The target was a tail assembly chaperone, or possibly one domain of it: MAAKNATPYVHIVEIEGVEKKINLKPFGSVPSGVIRRNRKNPEEGMWEIFEWGAVSEADLAVFDELPLTEVEDLFTAWQEAGQVTVGE

The starting design was a 92-residue minibinder: SVAGMSEEELENQVFLFAVDLTFLDLRLREARAEGDRGARRRAYRRIRASARRLYRRARTFADQARARGEEEIVRDLEDTFEGLEDIIAELA

The site was largely helical. The binder's first helix lay across a nonpolar surface formed by target Phe27, Ile35, Pro42, Met46, Ile49, Leu68 and Phe75, bordered by charged residues that included Arg39, Glu43 and Glu72. Each variant was compared with the template, meaning the best design up to that point. All structures and outcomes were computed rather than measured, with the effect of each substitution inferred from how a predictive model rated the interface.

## Variant 1: position 23

In the phenylalanine 23 to tyrosine variant, predicted recognition of the target was far poorer. Binder Phe23 had rested against target Met46, Leu68, Val71, Glu72 and Phe75. The added hydroxyl may have been hard to accommodate in this mostly nonpolar pocket, but the variant could not be placed reliably on the target, so its contacts were unknown.

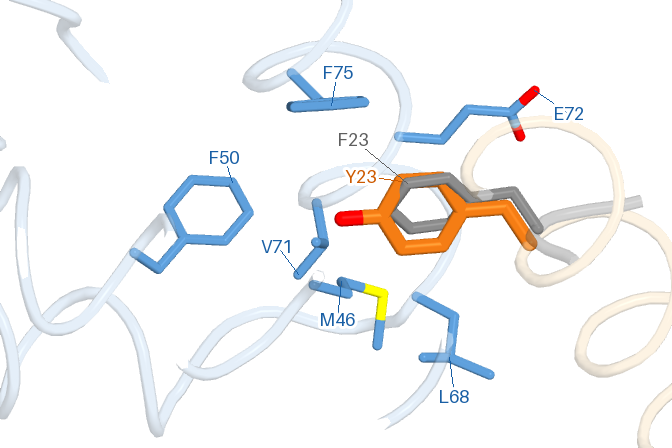
Phenylalanine 23 to tyrosine near target Met46, Leu68, Glu72 and Phe75, with the old side chain gray, the new one orange and target residues blue. In every panel, a dashed line is a polar contact in that particular model; some don't hold up in repeat predictions, and the text doesn't count them.

## Variant 2: position 19

Binding was modelled for valine 19 to leucine, which hurt it severely. Binder Val19 had fitted among target Pro42, Met46 and Phe75, and with leucine no dependable arrangement of the complex emerged. Since both residues are nonpolar, the likely difficulty was the longer side chain in a confined space.

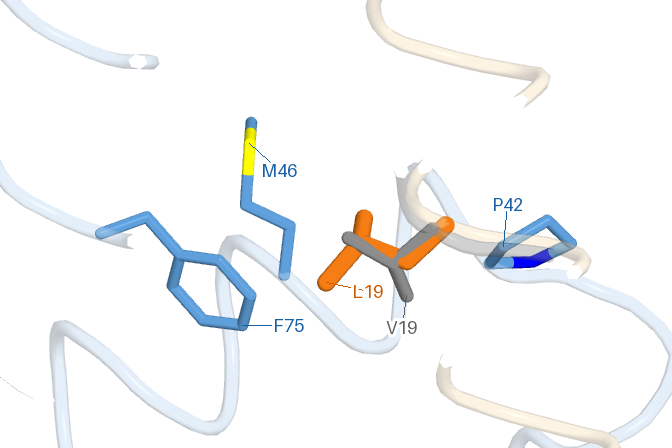
Valine 19 to leucine beside target Pro42, Met46 and Phe75.

## Variant 3: position 16

Introduced into the binder, leucine 16 to phenylalanine improved the predicted affinity. Leucine had touched target Phe27, whereas the ring reached Ile35 as well, although binder Phe15 lost contact with target Ile49. The broader side chain probably covered this hydrophobic patch more fully. The variant became the template.

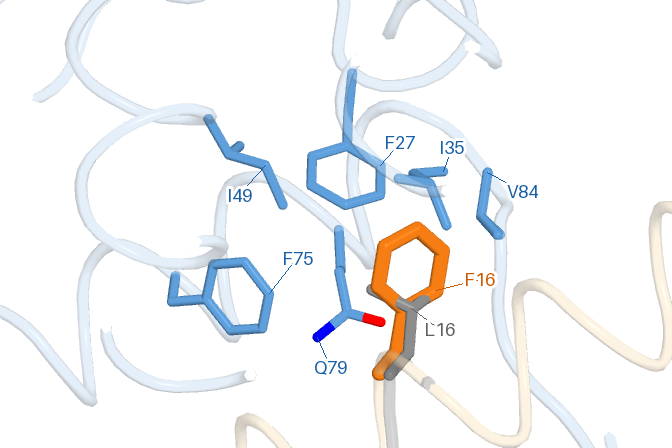
Leucine 16 to phenylalanine among target Phe27, Ile35, Ile49 and Phe75.

## Variant 4: positions 1 and 16

With serine 1 to valine and phenylalanine 16 to leucine in place, the binder was expected to bind worse. Its first residue only grazed the target's C-terminal loop in either form. Leu16 met target Phe27 and Phe75 but gave up Ile35. The decline agreed with the earlier preference for phenylalanine, though a contribution from Val1 could not be excluded.

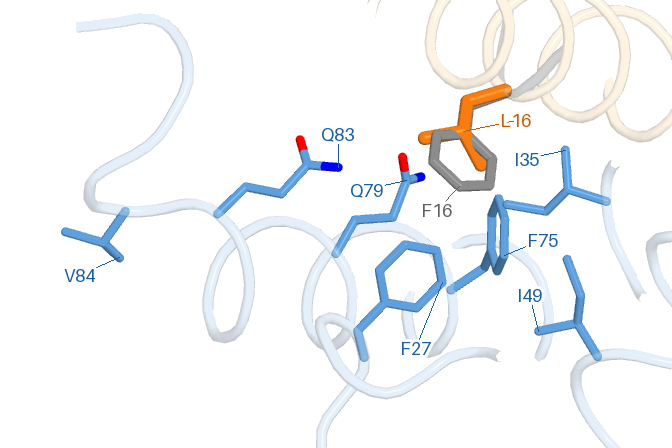
Phenylalanine 16 to leucine near target Phe27, Ile35, Ile49 and Phe75.

## Variant 5: position 26

Under leucine 26 to valine, computed binding to the target was worse. Binder Leu26 had spanned target Glu43 and Leu68, while valine reached only Leu68. Shorter reach, or valine's lower tendency to form helix, may have outweighed the contacts that binder Phe16 gained with target Ile49 and Phe75.

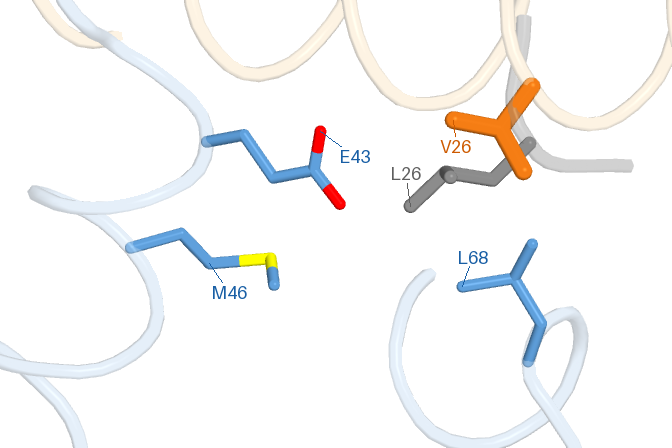
Leucine 26 to valine near target Glu43, Met46 and Leu68.

## Variant 6: position 27

In the arginine 27 to isoleucine variant, predicted recognition was better. Binder Arg27 had lain against target Leu68, Thr69 and Glu72, forming a salt bridge with the last. Isoleucine kept those neighbours without the charge pair, while binder Leu26 drew away from Leu68. Exposed salt bridges often yield little because both partners must shed water, and a compact hydrocarbon apparently served better. This substitution was carried forward.

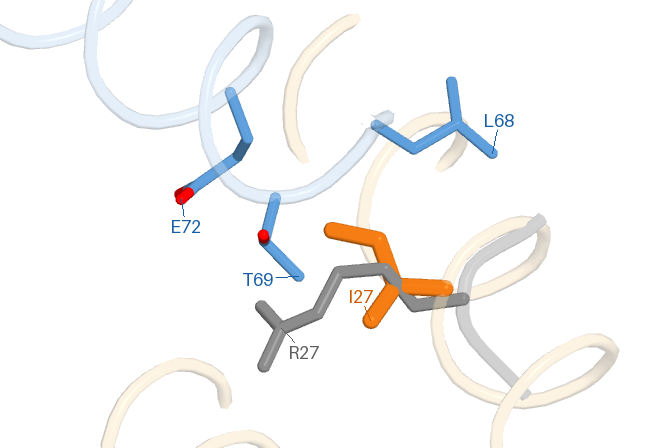
Arginine 27 to isoleucine against target Leu68, Thr69 and Glu72.

## Variant 7: position 23

Binding was evaluated for phenylalanine 23 to tyrosine on the new template, and the prediction was that it hurt. Tyrosine retained the contacts with target Met46, Val71, Glu72 and Phe75 and added a hydrogen bond to the Met46 backbone. That bond may not have repaid the cost of burying a hydroxyl. Binder Asp20 also came close to the like charge of target Glu72.

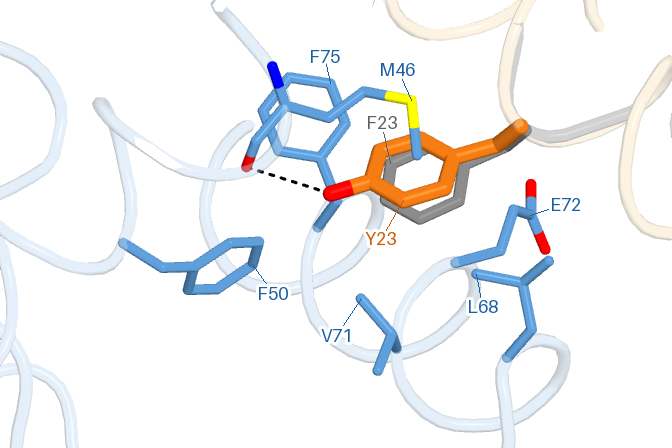
Phenylalanine 23 to tyrosine among target Met46, Val71, Glu72 and Phe75.

## Variant 8: positions 15 and 20

Introduced together, phenylalanine 15 to asparagine and aspartate 20 to asparagine greatly compromised the modelled affinity. Binder Phe15 had covered target Ile35, Asn38, Arg39, Pro42 and Gly45, of which the small, polar Asn15 kept only Ile35. Binder Asn20 stayed against target Phe75 and added a hydrogen bond to Gln79. Loss of the ring was the likelier cause, although neither substitution was tested alone.

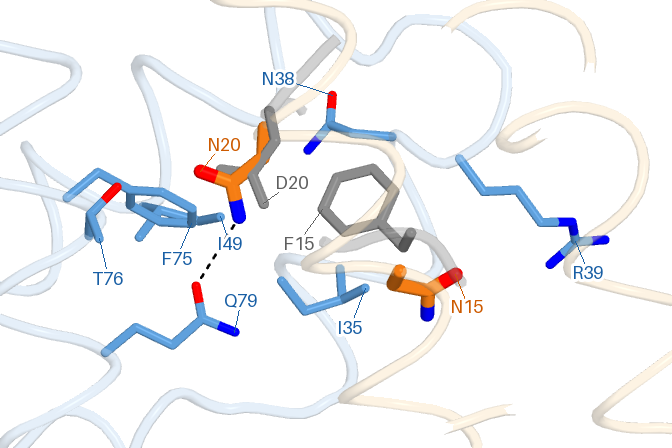
Phenylalanine 15 to asparagine and aspartate 20 to asparagine, with target Ile35, Asn38, Arg39, Phe75 and Gln79.

## Variant 9: position 2

With valine 2 to isoleucine, the binder was expected to bind about as well as before. Neither side chain, in the binder's N-terminal loop, made lasting contact with the target, so an extra carbon presumably mattered little. The template was retained.

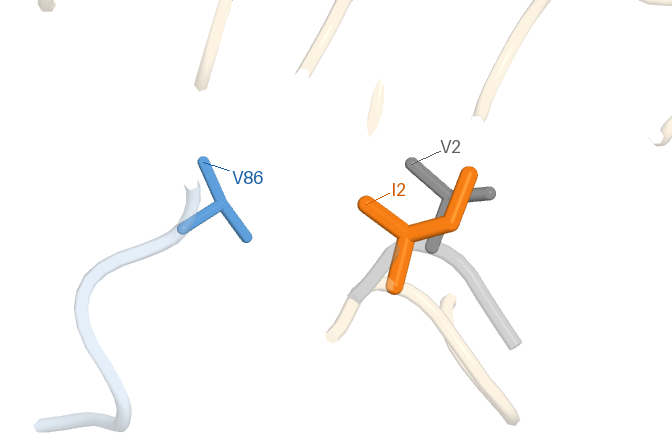
Valine 2 to isoleucine, shown with target Val86.

## Variant 10: positions 26 and 27

Under leucine 26 to lysine and isoleucine 27 to arginine, predicted binding was much worse. Binder Leu26 had only brushed the target, whereas Lys26 lay against Leu68 and formed a salt bridge with Glu43. Binder Arg27 paired with target Glu72 again but lost the contact isoleucine had made with Leu68. The individual effects were unresolved, but complementary charges seemed a poor exchange for nonpolar side chains here.

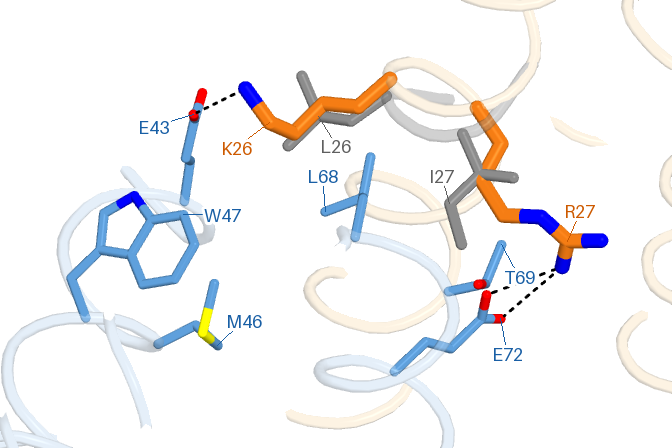
Leucine 26 to lysine and isoleucine 27 to arginine near target Glu43, Leu68, Thr69 and Glu72.

## Variant 11: position 26

In the leucine 26 to valine variant of the current template, computed recognition was again poorer. Leucine had made only glancing contact with target Glu43, Met46 and Leu68, and valine actually settled against Leu68. The contacts therefore did not explain the loss, which may have reflected the poorer fit of a β-branched residue at this point in the helix.

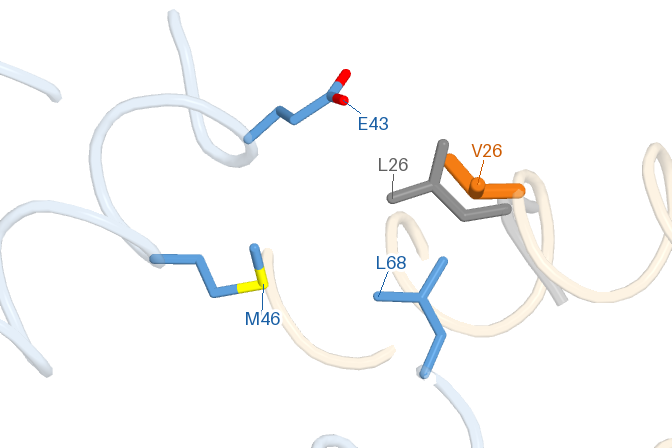
Leucine 26 to valine beside target Glu43, Met46 and Leu68.

## Variant 12: positions 15 and 16

Binding was modelled for phenylalanine 15 to tyrosine with phenylalanine 16 to methionine, and the pair hurt it. Binder Tyr15 gained a hydrogen bond to the backbone of target Asn38 but lost Gly45. Binder Met16 kept target Phe27, Ile35 and Ile49 and added Val30. The contacts offered no clear explanation; either the hydroxyl or the replacement of a rigid ring by a flexible chain could have been costly.

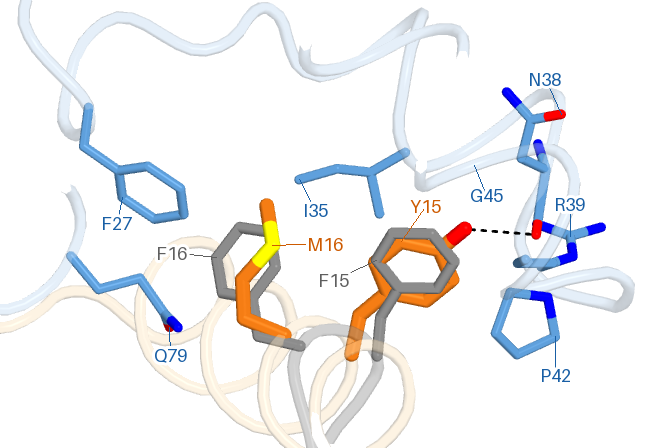
Phenylalanine 15 to tyrosine and phenylalanine 16 to methionine near target Phe27, Ile35, Asn38 and Pro42.

## Variant 13: positions 26 and 30

Introduced into the binder, leucine 26 to alanine and glutamate 30 to aspartate lowered the expected affinity. Ala26 kept only a faint contact with target Leu68, losing those leucine had made with Glu43 and Met46. Binder Glu30 had leaned on Leu68, but aspartate no longer held it. Together the shorter side chains probably left this edge of the site less covered.

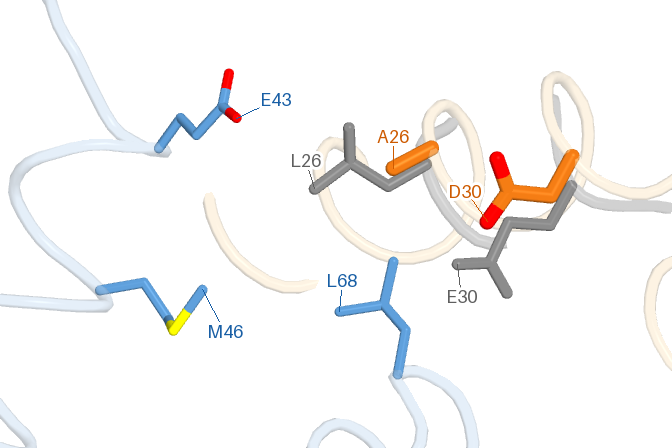
Leucine 26 to alanine and glutamate 30 to aspartate near target Glu43, Met46 and Leu68.

## Variant 14: position 27

With isoleucine 27 to tyrosine in place, the binder was predicted to bind far worse. Tyrosine still touched target Leu68, Thr69 and Glu72 and added a hydrogen bond to Glu72, while binder Glu30 lost its contact with Leu68. These modest shifts hardly accounted for so large a decline. As with arginine, a bigger side chain with a polar tip seemed less suitable than isoleucine.

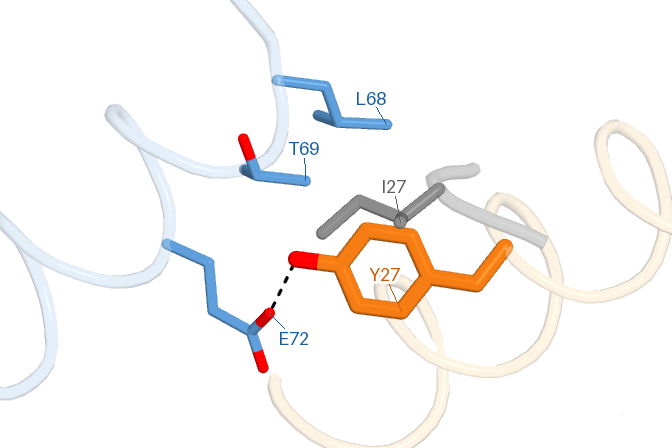
Isoleucine 27 to tyrosine against target Leu68, Thr69 and Glu72.

## Variant 15: positions 8 and 23

Under glutamate 8 to glutamine and phenylalanine 23 to isoleucine, modelled binding was much better. Binder Glu8 had skimmed target Ser32, and glutamine made no persistent contact. Binder Ile23 kept target Met46, Glu72 and Phe75 while releasing Val71. On the binder's second helix, Arg46 now met target Thr69, and Ser50 formed a hydrogen bond with target Glu72.

A smaller residue at position 23 may have let the helices seat more closely, which would also fit the poor results with tyrosine. However, removal of the charge at position 8 could have contributed. Both substitutions entered the template.

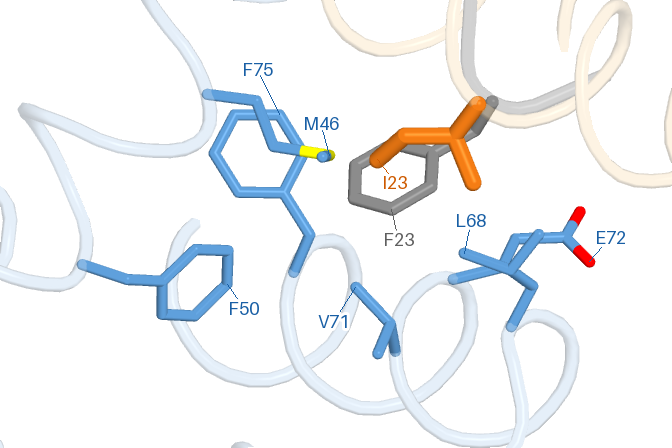
Phenylalanine 23 to isoleucine among target Met46, Val71, Glu72 and Phe75.

## Variant 16: position 61

In the phenylalanine 61 to leucine variant, predicted recognition was poorer. Phe61, on the binder's second helix, had rested on Val86 in the target's C-terminal loop, and leucine did not sustain this contact. The ring probably helped secure that loop, and a new hydrogen bond between binder Arg57 and target Gln79 did not compensate.

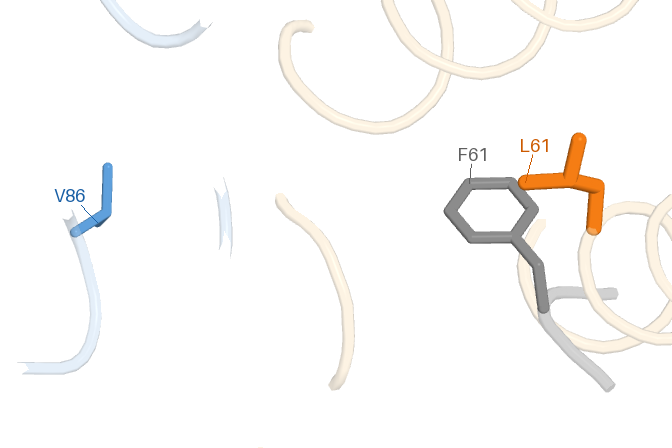
Phenylalanine 61 to leucine beside target Val86.

## Variant 17: position 50

Binding was evaluated for serine 50 to leucine, which was computed to hurt it. The hydrogen bond from binder Ser50 to target Glu72 gave way to simple packing. Glu72 also lost contact with binder Ile27 and lay near the negatively charged binder Asp20. Leucine probably crowded the carboxylate while depriving it of a polar partner.

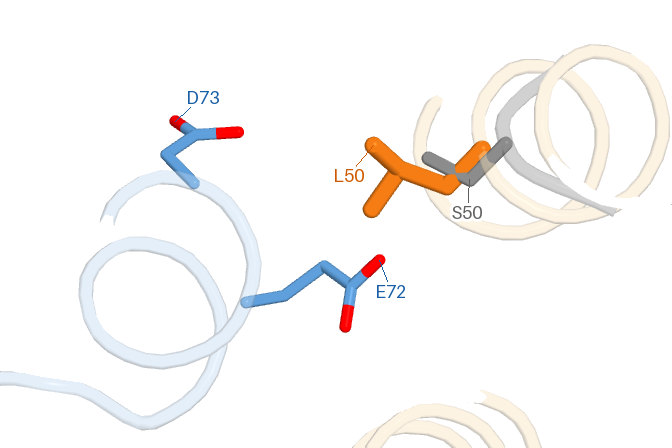
Serine 50 to leucine near target Glu72 and Asp73.

## What the target favored

The best design was variant 15, predicted to bind far better than the starting design through a confidently modelled interface. It carried glutamate 8 to glutamine, leucine 16 to phenylalanine, phenylalanine 23 to isoleucine and arginine 27 to isoleucine.

Its sequence was: SVAGMSEQELENQVFFFAVDLTILDLILREARAEGDRGARRRAYRRIRASARRLYRRARTFADQARARGEEEIVRDLEDTFEGLEDIIAELA

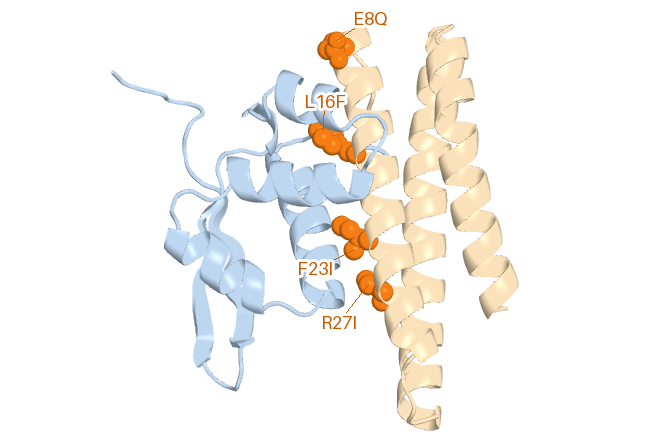
The final complex, with the target pale blue, the binder pale orange and the side chains that differ from the start as orange spheres.

The predictions favored a nonpolar face on the binder's first helix, with each side chain sized to its place. At one end, phenylalanine suited position 16, against target Phe27, Val30, Ile35 and Ile49. It also appeared to suit position 15, over target Ile35, Asn38, Arg39 and Pro42, though that position was never varied alone. Further along, compact branched residues were preferred: valine at 19 against target Pro42, Met46 and Phe75, isoleucine at 27 against Leu68, Thr69 and Glu72, and probably isoleucine at 23 between them.

Around this core, the models favored keeping binder Leu26 and perhaps Glu30 at the rim, Ser50 as a small hydrogen-bond donor to target Glu72, and Phe61 against target Val86. They argued against lengthening residue 19, shortening residue 26 or placing tyrosine at 23 or 27. On the first helix, added hydrogen bonds and salt bridges repeatedly accompanied weaker predicted binding, and well-fitted hydrophobic side chains were the better choice.